A binder for this site on MmpR5, an HTH-type transcriptional regulator from Rhodobacterales, has to cover nonpolar side chains and exposed backbone while accommodating the arginines and acids around them. Burying polar groups means stripping away their water, a cost that new contacts have to repay. The candidate is an 86-residue helical minibinder.

Target sequence: MTDSQRTLRSDFIEMVGLIAQDEGLPRISGRIMGLLLFDGRPYSFGEIAIELRVSRGSISANTRMLSERGVIRKVAKPGDRQDYYQIEDDPYREVLKGVAERSKRNAARIREIEAKIDKADKGRSKRLKDYAGFYEAISKGIGKASST

Starting binder: SLEEEVRRKRAELYALVAEAKKKGDLNFDPAIAIALHDDDDDDDDGLGSPEDRARRAAFMKQNPELTRQLKDALKALWAAEEKLDQ

Backbone model:
Amino acid sequence: MTDSQRTLRSDFIEMVGLIAQDEGLPRISGRIMGLLLFDGRPYSFGEIAIELRVSRGSISANTRMLSERGVIRKVAKPGDRQDYYQIEDDPYREVLKGVAERSKRNAARIREIEAKIDKADKGRSKRLKDYAGFYEAISKGIGKASST
Amino acid sequence: SLEEEVRRKRAELYALVAEAKKKGDLNFDPAIAIALHDDDDDDDDGLGSPEDRARRAAFMKQNPELTRQLKDALKALWAAEEKLDQ
């Protein structure tokens, strides 16, 4: 890897860390994702620790979180009992799918309550319809993006 | 240069990891886990097999000087990397 590409790799890893942080995720989880995305190969716990200068506890917590979200997966090497981590083949699809499903469910729950309120309360009805509509728009938008 | 210093410190760490493999049959991750070990750390950190954790613990008791060297080498590498990032 050239010096220019090594600098770019470091910049990318830190950028993904900041992107994750902006989205309410730990910065370290974004840095792990950035490392795995850029290099495109499995990394062991020790390799991650050295490359990212992170503690044992941080690696354990953040790899678990990313794995539970379907962003990364554990892989094994024959004769090697160490855990290795690799980016999922389509990590964005599982995340978006989960958001769409939860949004659809939330909208349905709000609509059930709205259907039961007194229709003379037009202000309340509009506020609940708008709230449900917000979640429906999220779910519908993800559905359109995922189908293309 | 700072890049050369980082390469030297990384090589020094990896040499100690190789020595840990020879002396205690530790693979890369257990040796790095030792280098990362803090006195407040829980030995059951969920990383590696129960056998790997036990081997790690036994190695630390049997090889206190190499354990210290691993920790110092990792600290030195990270210190060099911190300078390069500035």

All structures and binding outcomes here are computational estimates, and none has been measured.

In the starting model, binder L13, Y14, F28 and I32 gather around target I50, and binder D29 hydrogen-bonds to target S44 and the backbone of F45 and G46. An acidic binder loop meets target R56, while helix 4 meets target R53. Mutations are always in the binder, and each mutant is built on the running best, initially the starting sequence.

P30D changes a proline near the beginning of helix 2 that only grazes target Q82. Annotation: P30D is probably a better binder. The aspartate forms a salt bridge with target R81, and binder D25 and D52 also engage that arginine, although binder R55 brings a like charge close. The gain plausibly comes from giving R81 a more acidic pocket. P30D is carried forward.

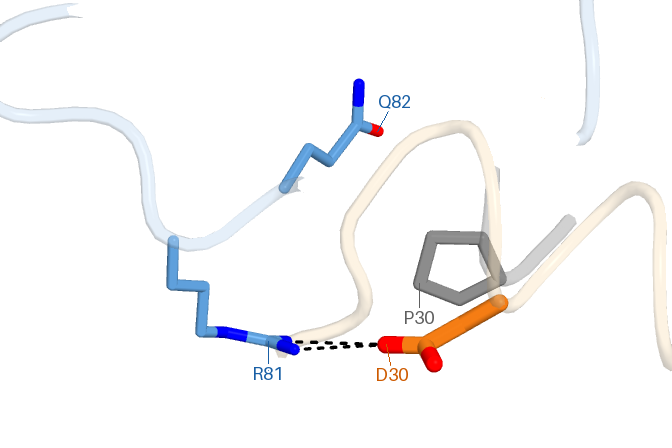
P30D near target R81 and Q82, with the old side chain gray, the new one orange and target residues blue, as in all the close-ups. Dashes in these pictures mark polar contacts in a single prediction; some don't hold up in repeat predictions, and the text doesn't count them.

D41E lengthens a loop acid that lies against target R56 and forms a salt bridge with it. The short version for D41E: likely no change in binding. Glutamate keeps the bridge but not the close packing, suggesting that either length can deliver the charge. The running best stands.

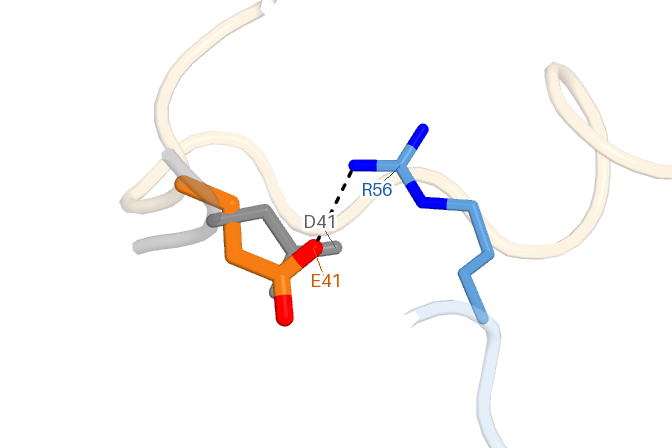
D41E beside target R56.

L47F puts a ring in place of a loop leucine touching target F45 and R56. Versus the running best, L47F is predicted to bind equally well. Phenylalanine reaches the same partners, while binder H37 and D41 lose their polar links to target R56. The larger side chain seems to fit without net benefit, and it is not kept.

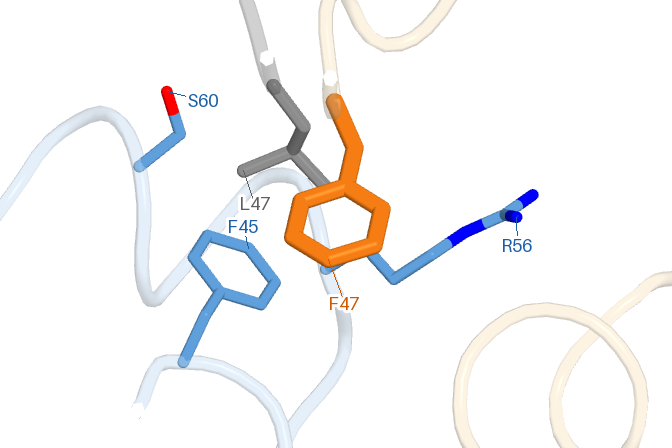
L47F with target F45, R56 and S60.

F28R replaces a helix 2 ring that covers target G46, E47 and I50. Entry note: the F28R variant is expected to bind the target less tightly than the running best. Arginine makes a salt bridge with target E47 and keeps the backbone hydrogen bond to Q82, but leaves G46 and I50. An exposed ion pair is probably poor compensation for that nonpolar cover. F28 stays.

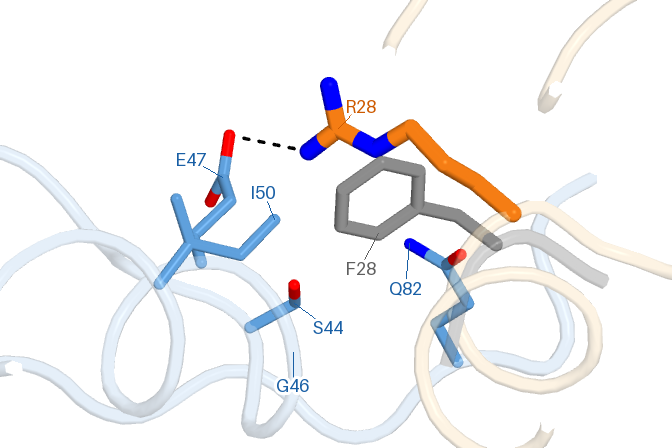
F28R among target S44, G46, E47, I50 and Q82.

R10I+D29S+I32V alters an arginine at the fringe of target I50 and E51, the aspartate bonded to target S44, F45 and G46, and an isoleucine resting on target G46 and I50. The annotation here is probably a much worse binder. The model cannot place it reliably, so there are no new contacts to read. Shortening D29 and I32 could weaken polar and nonpolar anchoring at once, but no single mutation can be blamed. The set is dropped.

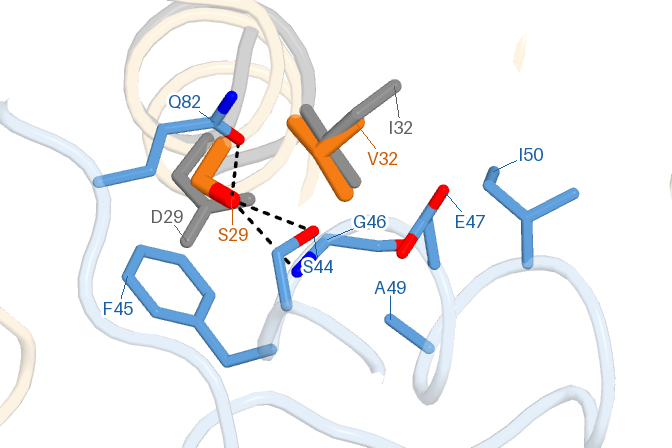
D29S and I32V facing target S44, F45, G46, E47, A49, I50 and Q82.

L13M+F28S+D85W changes a leucine now only brushing target I50, the ring over target G46, E47 and I50, and a helix 4 acid paired with target R53. The short version: likely much worse binding. Methionine remains peripheral, serine retains only the backbone bond to target Q82, and tryptophan trades the salt bridge for contact with target S10. Losing the ring is a reasonable suspect given F28R, though the other changes may contribute. None is kept.

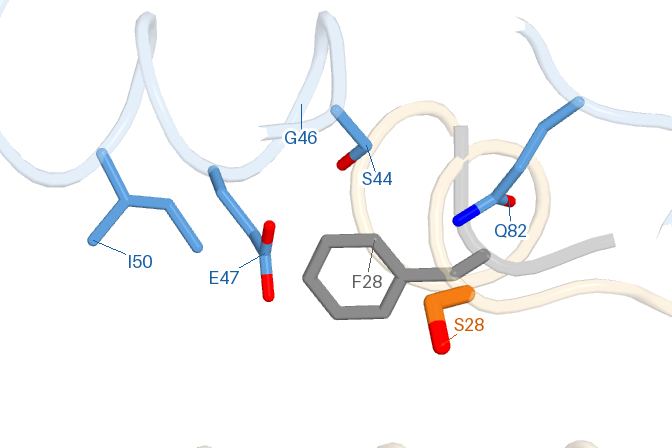
F28S with target S44, G46, E47, I50 and Q82.

V6A+D38E+D41E combines changes at a helix 1 valine and a loop aspartate, neither in lasting contact with the target, with lengthening of the acid paired to target R56. Versus the running best, this mutant is predicted to bind better. A6 and E38 stay off the interface, and E41 keeps the salt bridge. Elsewhere, binder E3 pairs with target R6 and binder W78 hydrogen-bonds to the backbone of target I50. D41E alone was neutral, so the gain presumably needs at least one of its companions, perhaps through a small adjustment of the fold. All three are carried forward.

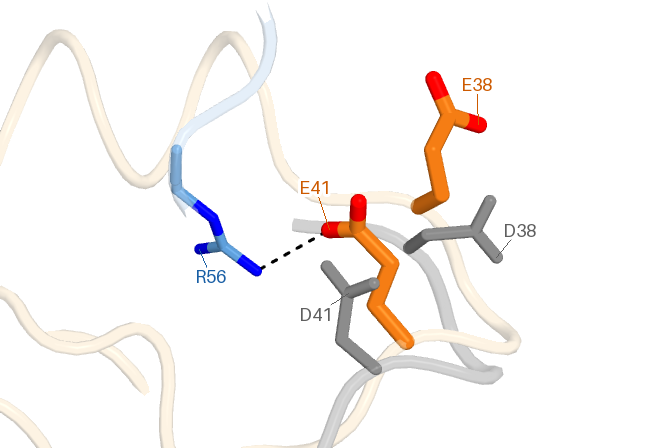
D41E and D38E near target R56.

G46T adds a side chain to a binder loop glycine that skims target F45 and S60. Entry note: the G46T variant is modelled as binding about as tightly as the running best. Threonine finds no persistent partner, so its extra atoms apparently offer the interface little. Glycine stays.

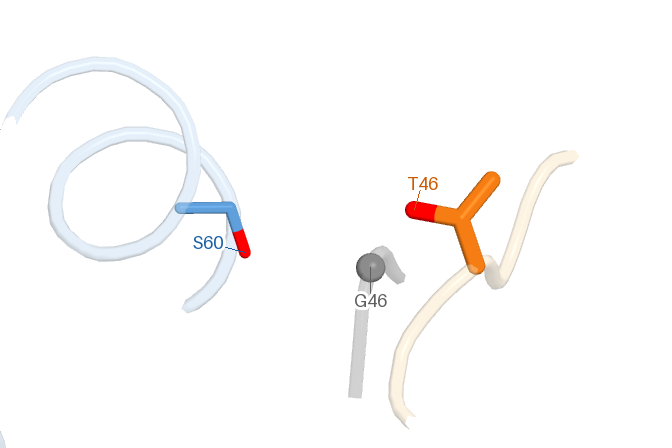
G46T near target S60.

L74I shifts the branch point of a helix 4 side chain at the edge of target I50. Annotation: probably a neutral change for binding. Isoleucine is just as marginal a contact, which may explain why the shape makes little difference. The mutation is set aside.

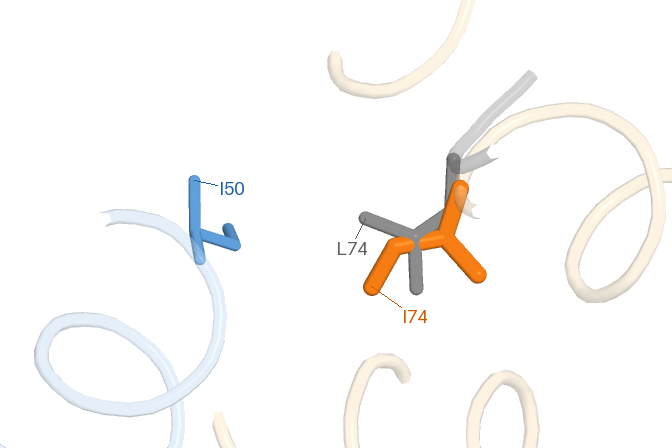
L74I beside target I50.

L47Y returns to the loop leucine, which now leans on target F45. The short version for L47Y: likely no change in binding. Tyrosine holds that contact, and binder D25 gains a salt bridge to target R81 without evident benefit. With leucine, phenylalanine and tyrosine faring alike, this position seems tolerant of different large, mostly nonpolar groups. Leucine is retained.

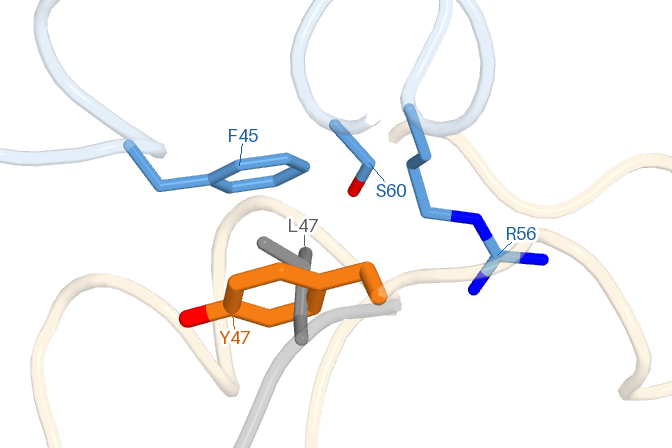
L47Y with target F45, R56 and S60.

E82Q removes the charge from a helix 4 glutamate that now makes only glancing contact with target R53. Versus the running best, E82Q is expected to bind equally well. Glutamine is similarly peripheral, and binder E81 and D85 still pair with the arginine, so this charge is probably dispensable. The running best is unchanged.

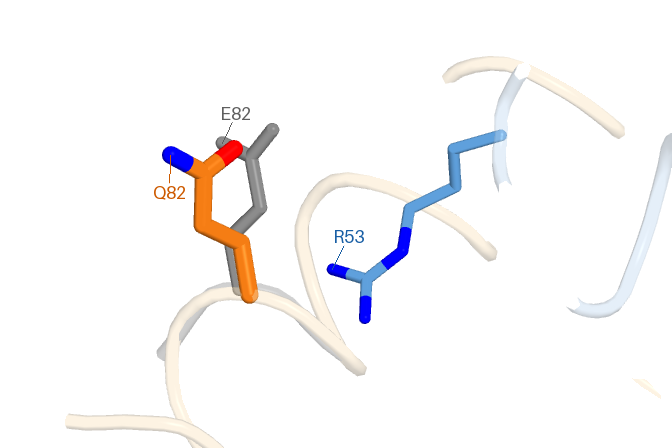
E82Q near target R53.

I32Y+E41R+D85E enlarges the residue against target G46 and I50, reverses the charge paired with target R56, and lengthens the acid paired with target R53. Entry note: this variant is predicted to bind far less tightly than the running best. No trustworthy bound arrangement emerges. Tyrosine may crowd the close approach to target G46, and arginine may repel target R56, but the effects cannot be separated. All three are discarded.

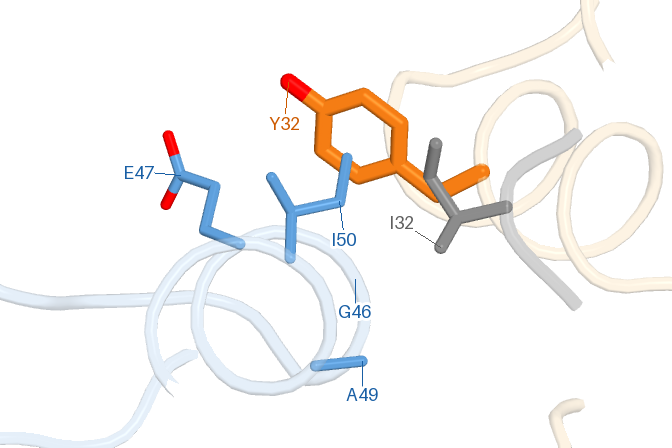
I32Y facing target G46, E47, A49 and I50.

A35V enlarges a helix 2 alanine that has no regular partner on the target. The annotation for A35V is probably a much worse binder. Valine does not reach the target either, yet binder A33 and L36 lose their hold on target R56, and binder E81 loses its bridge to target R53. The effect looks indirect: a β-branched residue is less comfortable in a helix and may disturb the binder's own packing. Alanine stays.

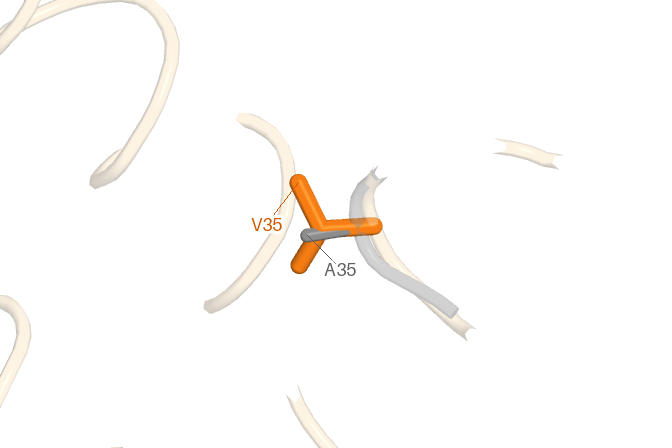
A35V, with no target residue close enough to be drawn.

H37D makes an acid of a loop histidine that lightly contacts target R56. The short version: likely no change in binding. Aspartate does not engage the arginine, which exchanges its contacts with binder A33 and L36 for hydrogen bonds with binder E38 and D40. The loop seems able to hold target R56 in several ways. Since A35V loses those same A33 and L36 contacts, they are unlikely to explain its large drop by themselves. H37D is not adopted.

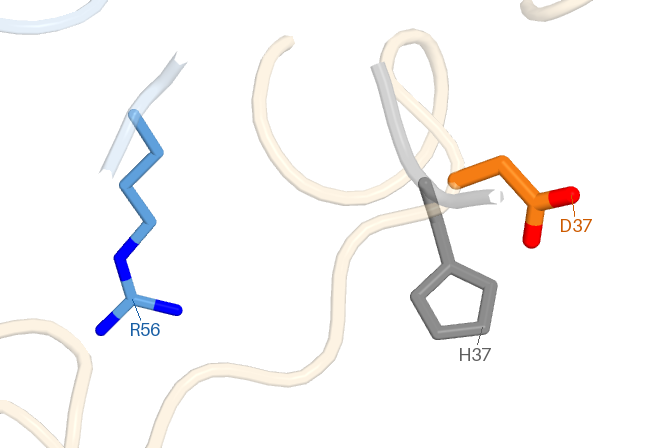
H37D near target R56.

R10K+D29H+E41W changes the arginine now paired with target E51, the aspartate bonded to target S44, F45 and G46, and the glutamate paired with target R56. Versus the running best, this mutant is predicted to bind far worse. Its position on the target is too uncertain for contacts to be read. Histidine is a poor mimic of a compact carboxylate, and tryptophan cannot form a salt bridge, so several losses may add up. The set is dropped.

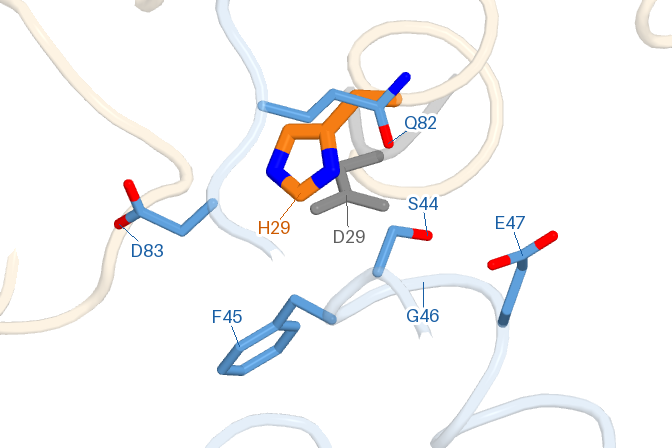
D29H facing target S44, F45, G46, E47, Q82 and D83.

N27T+Q62E+E81M alters a loop asparagine against target Q82, a helix 3 glutamine away from the interface, and a helix 4 glutamate paired with target R53. Entry note: this variant is expected to bind more tightly than the running best. Threonine touches target R81 and Q82 and hydrogen-bonds to the latter, while binder D25 forms a salt bridge with target R81. Methionine lies along target E51 and R53, and E62 remains out of contact. A closer loop fit could help, as could replacing an acid near target E51 with a flexible nonpolar chain, but the credit cannot be divided. All three are carried forward.

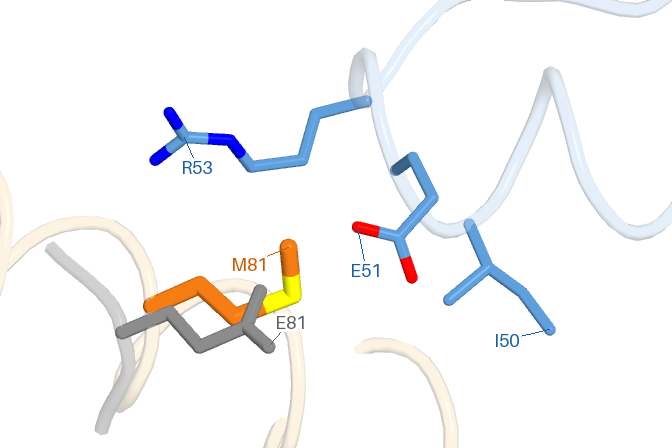
E81M with target I50, E51 and R53.

D29A+L47Y+L77H removes the carboxylate bonded to target S44, F45 and G46, and changes leucines resting on target F45 and skirting target I50. Annotation: probably a much worse binder. The model settles on no dependable complex. L47Y was tolerated in an earlier background, which points toward D29A or L77H. Every mutant lacking D29 has fared this way, consistent with an anchoring role, although each carries other mutations too. None of these is kept.

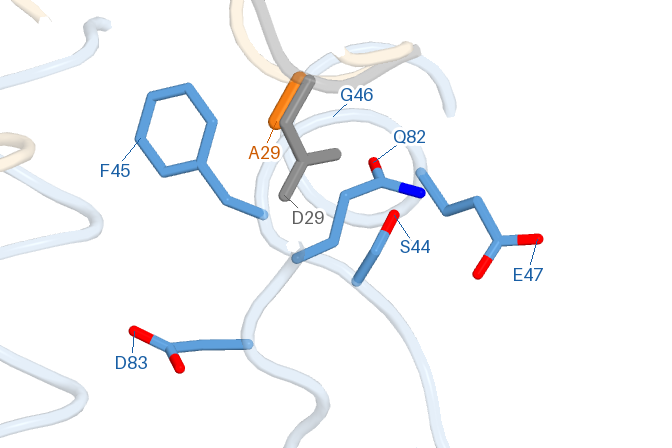
D29A facing target S44, F45, G46, E47, Q82 and D83.

L26Y swaps a loop leucine at the margin of target R81 for an aromatic residue. The short version for L26Y: likely no change in binding. A tyrosine ring can stack against arginine, but this one makes only slight contact, apparently too little to matter. Leucine stays.

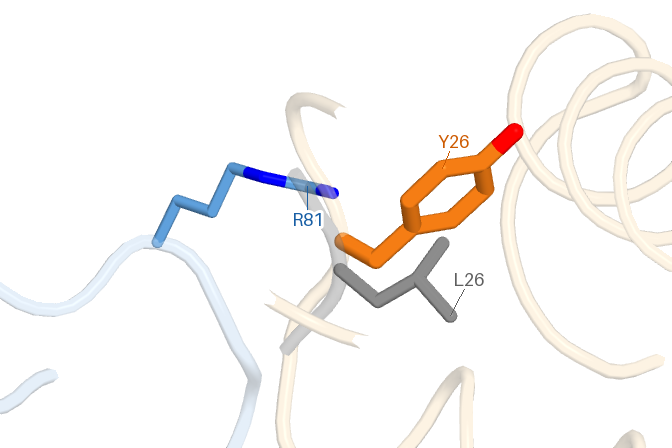
L26Y near target R81.

R8E reverses a helix 1 charge that has no sustained contact with the target. Versus the running best, R8E is predicted to bind equally well. Glutamate also finds no partner, suggesting that added negative charge does little this far from the target's arginines. It is not carried forward.

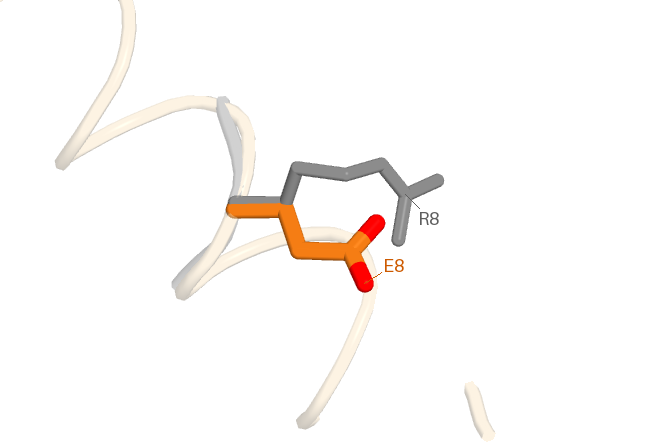
R8E, with no target residue near enough to be drawn.

The best design overall is V6A+N27T+P30D+D38E+D41E+Q62E+E81M. It has a confidently modelled interface and is predicted to bind far better than the starting sequence.

Final binder: SLEEEARRKRAELYALVAEAKKKGDLTFDDAIAIALHEDDEDDDDGLGSPEDRARRAAFMKENPELTRQLKDALKALWAAMEKLDQ

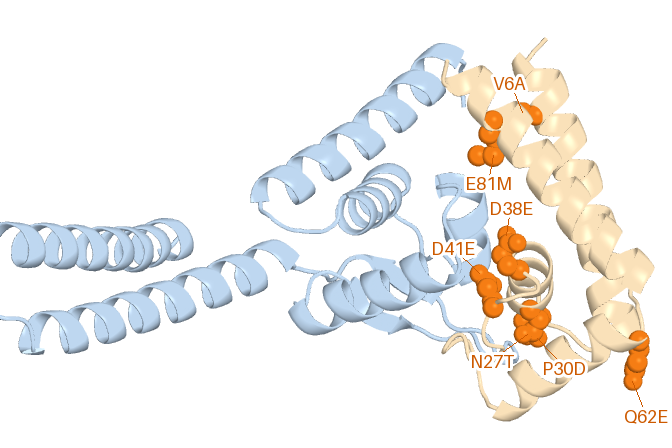
The whole final complex, with the target pale blue, the binder pale orange and side chains that differ from the start shown as orange spheres.

The predictions favor a nonpolar center with well-placed acids around it. Binder F28 and I32 cover target G46 and I50, flanked by binder L13 and Y14, and the evidence is most direct for keeping the ring at 28. Beside them, binder D29 supplies a short carboxylate for target S44 and the backbone of F45 and G46. Binder L36 and a leucine or aromatic residue at 47 cover target F45.

At the rim, the models favor aspartate at binder position 30 for target R81, the only gain traced to a single mutation. Either acid serves at 41 for target R56, alongside binder D45, while binder D85 pairs with target R53 and binder R10 with target E51. Threonine at 27 and methionine at 81 suit the best design, though they are supported only as part of a set.

The predictions argue against trading F28 for a polar side chain and against valine in place of the small A35, even though that position lies off the interface. Less directly, they warn against replacing D29, resizing I32, or putting a positive or bulky uncharged residue at 41. Extra bulk or charge that finds no partner on the target is expected to add little.